Scientist: The target is an ArpU family phage transcriptional regulator from Brevibacillus: METWFAFSTAKVNWPATQRRVKKALDLARDFIRMGFHPGIEARTTAGWHSTPSTVTNKFRSSTEDAAVRNATIEQERREYVERILAAVNRLSSRERELIWTRWFDGEDRTDIEAYIMLNMTHSSYYRTRSSAFRKLAGGLGMEVYDEEESPA

The starting minibinder is: SLTPDEKAAVLKAKIDAYYGEYDGSDAHLLIEILQILQRSVKRVEETKDPALKEKYANKLERSFRGFLRNLAEYKRRNA

Predicted structure:
């Protein structure tokens, strides 16, 4: 049964898809550097329907509303990072090492810096990166389709 | 066995020799890699914290091996 494979590869614009994946990895790296790590902090408000927010609306200040909005943004950023890293963790060992070295090990590397660090040739690096990007696009739903090249 | 400074000095000599060999040639990728390595040598030399210096020296050594791999590929293609 190969039906989902056929559907997933039809009319994909791979240059655009790769750019989208690269931007997504860049953004995840930026969030991690800002302190939005996956993990352990989601539970402080769980289960509270927040009687204060329901009962005392007129007592709410613009400062409190901004604090709630900021907490929501921070949680969304952590969840984004979690989704990206979960997809990275599903890559092959070599692909995961490549993505980690390029984006996530705490250094601000270019692709060239990454592949000399990984002891890879230029061609081997980009072949492996392309394979990783196809998997990440599929796992994250980031395929871009070429509507201009479509017969429609 | 080599200290970080000794390692950096050995690698600097090799990197500068390769740079002199390819500078001015059309081996643009190798030249770019060598410039990256020259900056990495400088980072080791300028770092004072012994733990960070050792970390950077080890990274320099790994990156130099990556250069050698790309040099071998270049030579194979351009023999």
């Amino acid at each position: 049964m190969e039906t989902w494979f056929a559907f997933s590869t039809a009319k994909v614009n791979w240059p655009a898809t790769q750019r989208r994946v690269k931007k997504a990895l860049d953004l995840a790296r930026d969030f991690i550097r800002m302190g939005f790590h996956p993990g352990i902090e989601a539970r402080t408000t769980a289960g509270w329907h927040s009687t204060p927010s329901t009962v005392t609306n007129k007592f709410r200040s613009s400062t409190e509303d901004a604090a709630v909005r900021n907490a929501t943004i921070e949680q969304e950023r952590r969840e984004y990072v979690e989704r990206i890293l979960a997809a990275v963790n599903r890559l092959s060992s070599r692909e995961r090492e490549l993505i980690w070295t390029r984006w996530f090990d705490g250094e601000d590397r270019t692709d060239i810096e990454a592949y000399i660090m990984l002891n890879m040739t230029h061609s081997s690096y980009y072949r492996t990166r392309s394979s990783a990007f196809r998997k990440l696009a599929g796992g994250l739903g980031m395929e871009v389709y070429d509507e201009e090249e479509s017969p429609a | 066995s080599l200290t970080p400074d000794e390692k950096a000095a050995v690698l600097k000599a090799k990197i500068d020799a390769y740079y002199g060999e390819y500078d001015g040639s059309d081996a643009h990728l190798l030249i770019e890699i060598l410039q990256i390595l020259q900056r990495s040598v400088k980072r080791v030399e300028e770092t004072k914290d012994p733990a960070l210096k050792e970390k950077y020296a080890n990274k320099l050594e790994r990156s130099f091996r990556g250069f050698l791999r790309n040099l071998a590929e270049y030579k194979r293609r351009n023999a």

All structures and binding outcomes here are computed, with no measurements behind them.

Does changing the binder's leucine 29 to phenylalanine tighten its hold?

Colleague: Seemingly not; the predicted grip loosens sharply. Leu29, in helix 2, rests against target His122. Phenylalanine yields no reliable bound arrangement, perhaps because its rigid ring is too bulky.

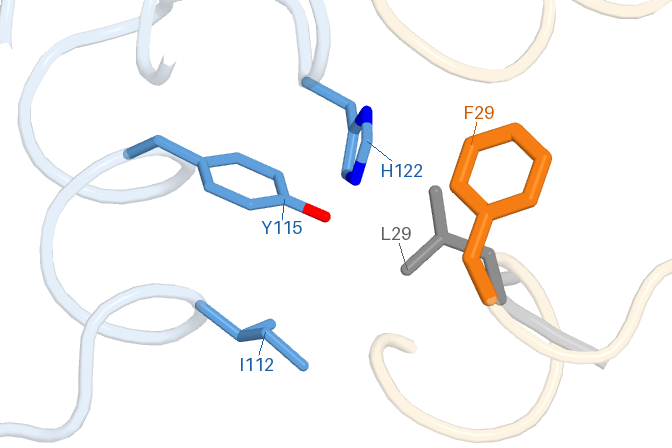
Leucine 29 to phenylalanine, with the old side chain gray, the new one orange, and target Ile112, Tyr115 and His122 blue. Only one of the repeated predictions is pictured each time, with dashes for its possible hydrogen bonds; a bond that most other predictions lack is treated as absent in the text.

Scientist: Should isoleucine 33 to lysine with serine 63 to alanine be avoided?

Colleague: Yes, predicted binding drops steeply. Both original residues contact target Ile116, and the candidate cannot be placed reliably. Burying a charge there could be costly, though either change may contribute.

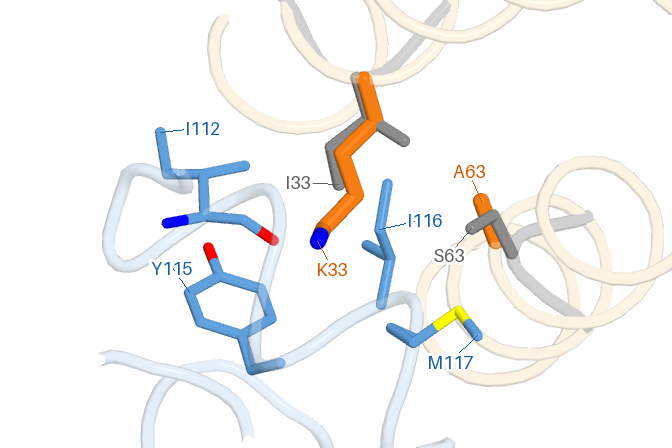
Isoleucine 33 to lysine and serine 63 to alanine, overlaid on the incumbent's pose beside target Ile112, Tyr115, Ile116 and Met117.

Scientist: Is arginine 43 to histidine with arginine 69 to tyrosine an upgrade or a downgrade?

Colleague: A predicted downgrade. Position 43 makes no lasting contact either way. In helix 3, Tyr69 still meets target Asn119, Met120 and Thr121 but loses arginine's hydrogen bond to the Asn119 backbone. A new bond from the binder's Gly66 backbone to Asn119 apparently doesn't compensate for the pair.

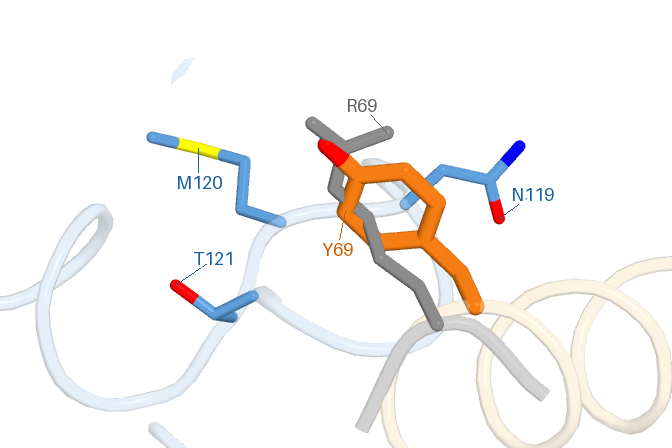
Arginine 69 to tyrosine beside target Asn119, Met120 and Thr121.

Scientist: Does isoleucine 36 to tyrosine with leucine 37 to valine hold on more tightly?

Colleague: Seemingly not; the modelled grip loosens, and placement becomes uncertain. Ile36 lies against target Ile112 and Glu113, while Leu37 grazes Ile116. Reshaping both may spoil that fit.

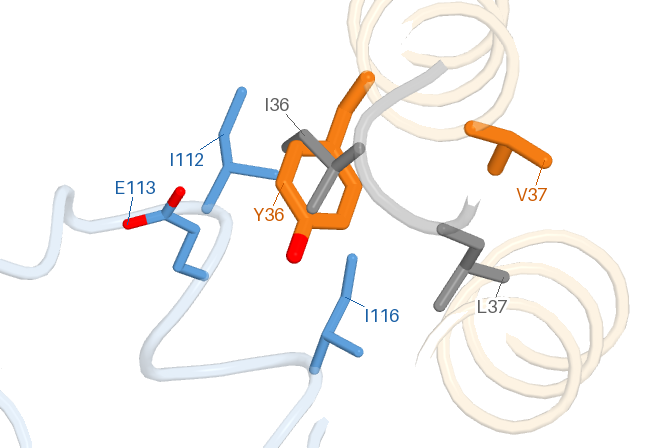
Isoleucine 36 to tyrosine and leucine 37 to valine beside target Ile112, Glu113 and Ile116.

Scientist: Should I avoid isoleucine 36 to valine with glutamate 73 to lysine?

Colleague: Yes, computed binding falls greatly, with no convincing complex. Valine trims the side chain touching target Ile112 and Glu113, and lysine reverses the charge beside target Thr121. Their effects can't be separated.

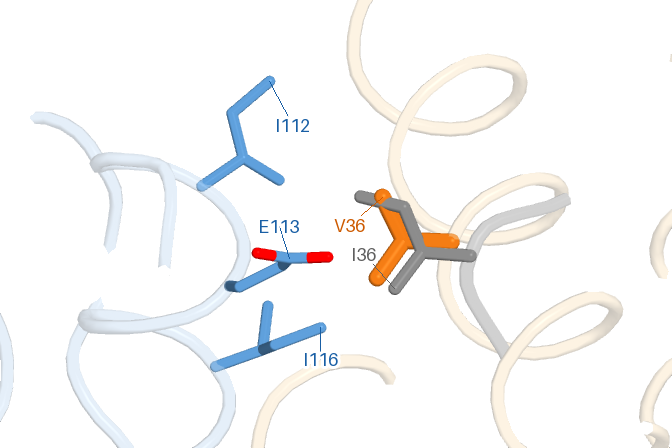
Isoleucine 36 to valine beside target Ile112, Glu113 and Ile116.

Scientist: Is arginine 69 to lysine with glutamate 73 to aspartate a step up or down?

Colleague: A predicted step up, making this the incumbent. Both keep their charges, with Lys69 against target Asn119, Met120 and Thr121, and Asp73 against Thr121. The hydrogen bond to Asn119's backbone disappears, so the contacts don't explain the gain.

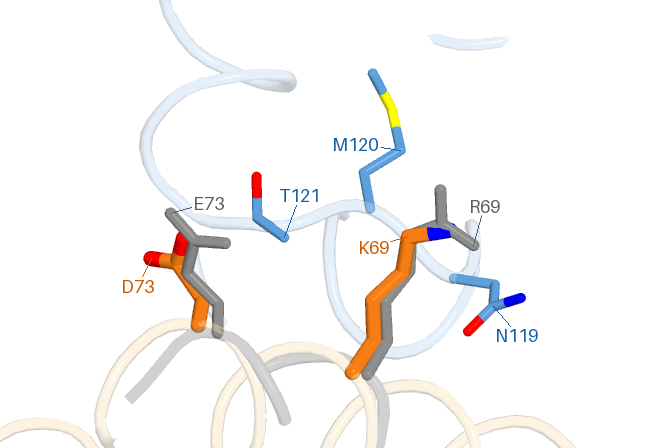
Arginine 69 to lysine and glutamate 73 to aspartate beside target Asn119, Met120 and Thr121.

Scientist: Does glycine 66 to threonine strengthen the grip?

Colleague: Seemingly not; it is expected to be far weaker. Gly66 brushes target Ile116 and Asn119. With threonine no dependable pose emerges, suggesting there is little room for a branched side chain.

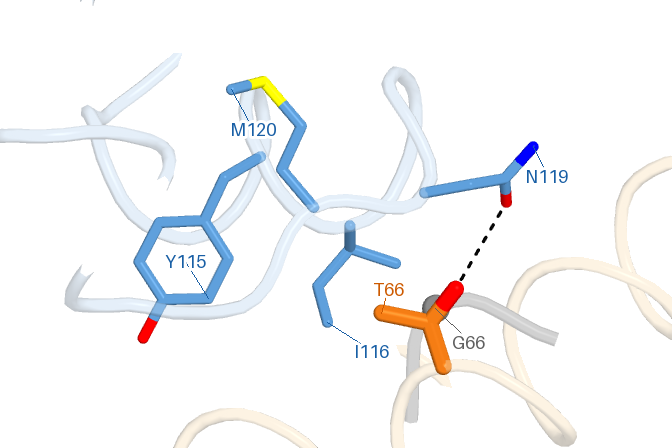
Glycine 66 to threonine beside target Tyr115, Ile116, Asn119 and Met120.

Scientist: Should glutamate 32 to serine be avoided?

Colleague: Yes, predicted binding plunges, and the binder's position is unclear. Although charged, Glu32 has a carbon stem that can cover target Ile112. Serine is probably too short for that.

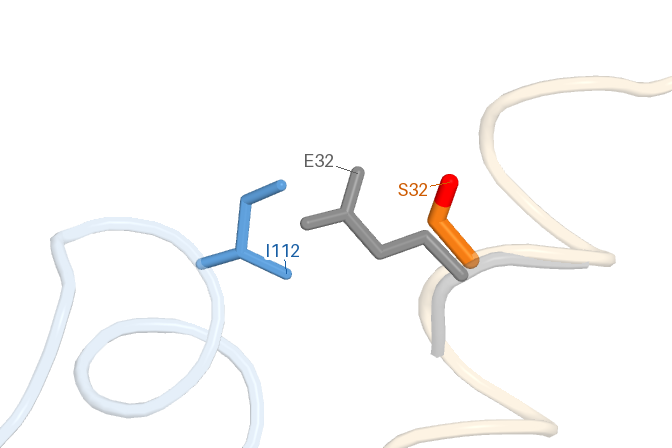
Glutamate 32 to serine beside target Ile112.

Scientist: Is isoleucine 33 to histidine an upgrade or a downgrade?

Colleague: A large computed downgrade, without a trustworthy pose. A polar ring probably makes a poor substitute for isoleucine against the hydrophobic target Ile116.

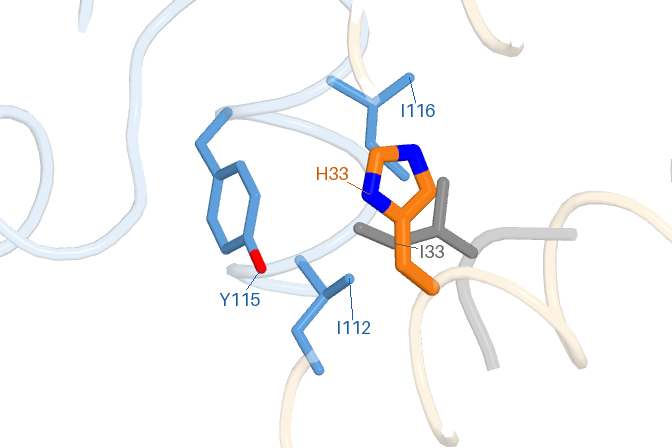
Isoleucine 33 to histidine beside target Ile112, Tyr115 and Ile116.

Scientist: Does leucine 29 to methionine give a tighter hold?

Colleague: Seemingly not; the predicted grip stays similar, and leucine stays. In the incumbent, Leu29 touches target Ile112 and His122, whereas Met29 keeps only His122. Its flexible chain may fit where phenylalanine's ring cannot.

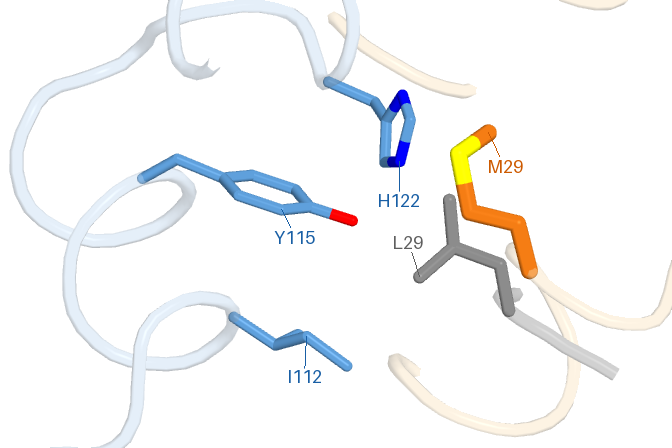
Leucine 29 to methionine beside target Ile112, Tyr115 and His122.

Scientist: Should I steer clear of glutamate 32 to tyrosine with aspartate 73 to isoleucine?

Colleague: Yes, modelled binding is far poorer. The acidic residues meeting target Ile112 and Thr121 both become bulkier and uncharged. With no settled pose, the cause remains unclear.

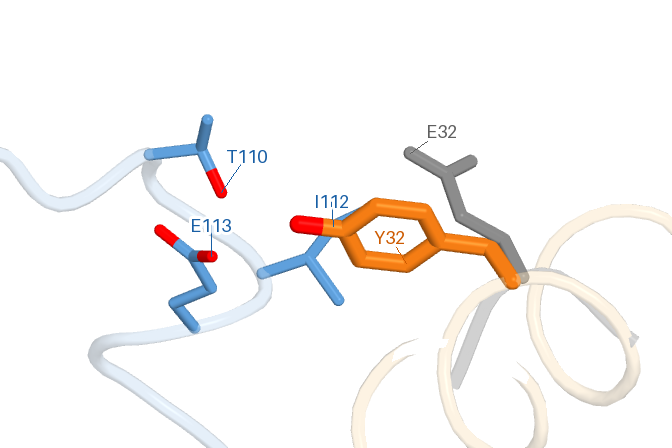
Glutamate 32 to tyrosine, overlaid on the incumbent's pose beside target Thr110, Ile112 and Glu113.

Scientist: Is arginine 65 to glycine with lysine 69 to alanine an upgrade or a downgrade?

Colleague: Neither; it is a predicted sideways move and isn't kept. Position 65 skims target Asn119 either way. Ala69 loses target Met120 and only grazes Asn119 and Thr121, while binder Arg62 gains a hydrogen bond to the target's Met117 backbone. Gains and losses may cancel.

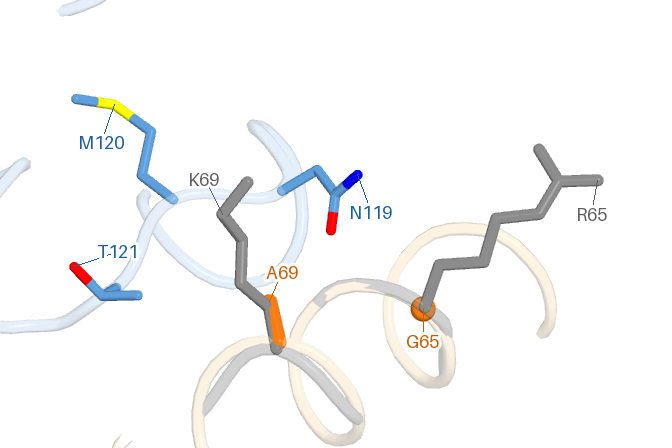
Lysine 69 to alanine and arginine 65 to glycine beside target Asn119, Met120 and Thr121.

Scientist: Does leucine 37 to valine with lysine 59 to arginine grip more firmly?

Colleague: Seemingly not; the computed hold weakens. Arg59 keeps lysine's salt bridge to target Glu107 and contact with Met117, but remains near the target's positive Arg109. Val37 loses its light touch on target Ile116. Binder Ser63, Lys69 and Asn70 also lose packing against Ile116, Met120 and Thr121 respectively, suggesting that the pair shifts the interface.

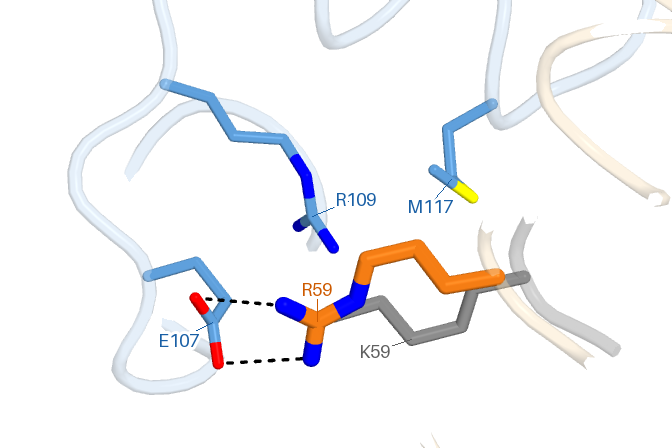
Lysine 59 to arginine beside target Glu107, Arg109 and Met117.

Scientist: Should arginine 65 to glycine alone be avoided?

Colleague: No, it boosts predicted binding, and this candidate becomes the incumbent. Both residues just brush target Asn119, so the contacts offer no explanation. The result suggests that alanine at binder position 69 offsets this benefit in the earlier pair.

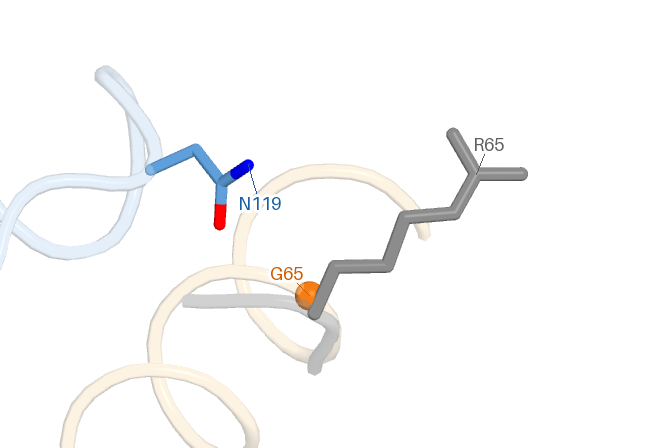
Arginine 65 to glycine beside target Asn119.

Scientist: Is isoleucine 33 to methionine a step up or down?

Colleague: A large predicted step down. Met33 keeps target Ile116 and adds Tyr115, and binder Lys69 gains a hydrogen bond to the target's Asn119 backbone. However, binder Lys59 loses its salt bridge to Glu107. Isoleucine's branched shape may seat the helix better, so hydrophobicity alone seems insufficient.

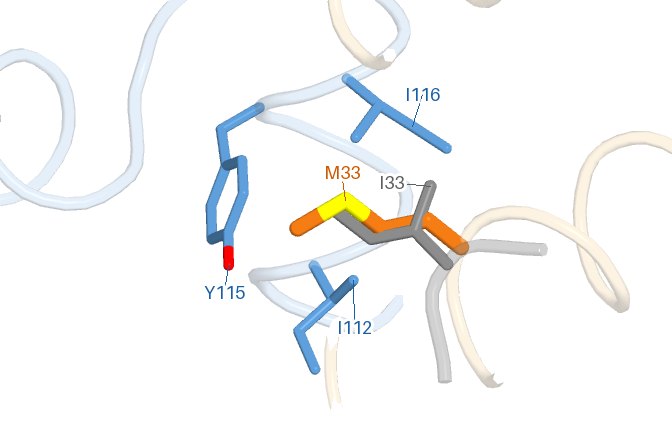
Isoleucine 33 to methionine beside target Ile112, Tyr115 and Ile116.

Scientist: Does lysine 59 to glutamine hold the target more tightly?

Colleague: Seemingly yes; predicted binding improves, giving a new incumbent. Gln59 still rests on target Met117, giving up both the salt bridge to Glu107 and the like-charge encounter with Arg109. Relieving that repulsion may outweigh the lost attraction.

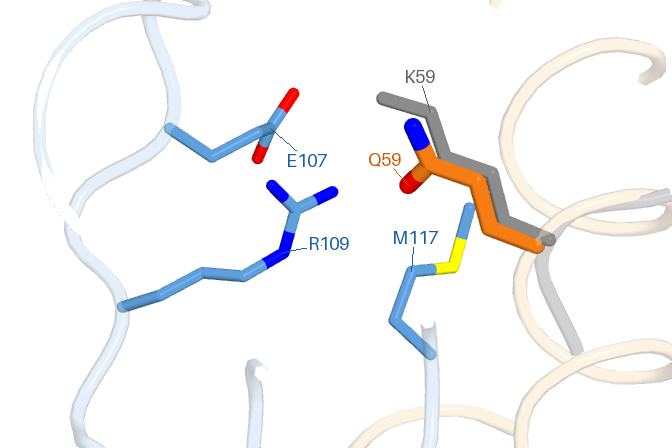
Lysine 59 to glutamine beside target Glu107, Arg109 and Met117.

Scientist: Should arginine 77 to lysine be avoided?

Colleague: Not necessarily; it is predicted to be neutral, so the incumbent stands. Arg77 has no persistent contact, and Lys77 only skims target Ser123, probably too lightly to matter.

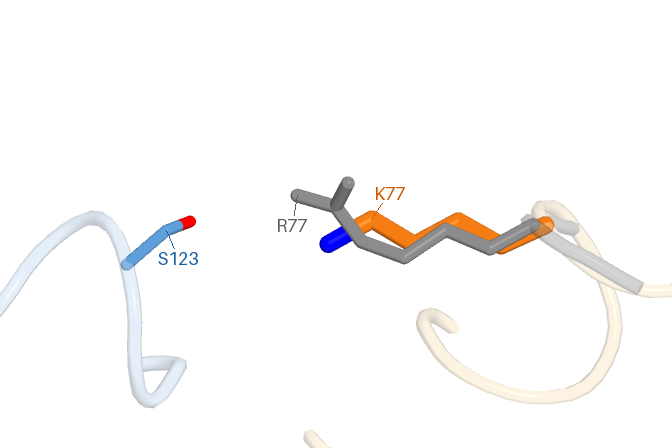
Arginine 77 to lysine beside target Ser123.

Scientist: Which candidate is best overall?

Colleague: The one combining lysine 59 to glutamine, arginine 65 to glycine, arginine 69 to lysine and glutamate 73 to aspartate. It has a confidently modelled interface and is predicted to bind far better than the start: SLTPDEKAAVLKAKIDAYYGEYDGSDAHLLIEILQILQRSVKRVEETKDPALKEKYANQLERSFGGFLKNLADYKRRNA

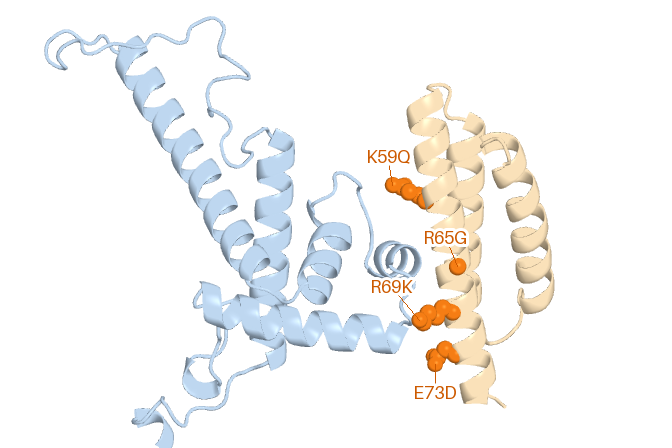
The final complex, with the target pale blue, the binder pale orange and side chains differing from the start as orange spheres.

Scientist: What does this target want from a binder?

Colleague: The predictions favor closely fitted packing around target Ile112, Ile116 and His122. On binder helix 2, that means isoleucines at 33 and 36, glutamate's reach at 32, and leucine or methionine at 29.

On helix 3, they favor neutral Gln59 alongside Arg62 against target Met117, small Ser63 against Ile116, and glycines at 65 and 66. Binder Lys69 and Asp73, favored as a pair, cover the target loop at Asn119 and Thr121. In the final model, binder Asn70 hydrogen bonds to the backbone of target Met120 and His122, while binder Arg43 and Lys55 form salt bridges with target Glu107.

The predictions argue against an aromatic ring at binder position 29, a short side chain at 32, polar or unbranched replacements at 33, added bulk at 66, and a positive charge at 59 beside target Arg109.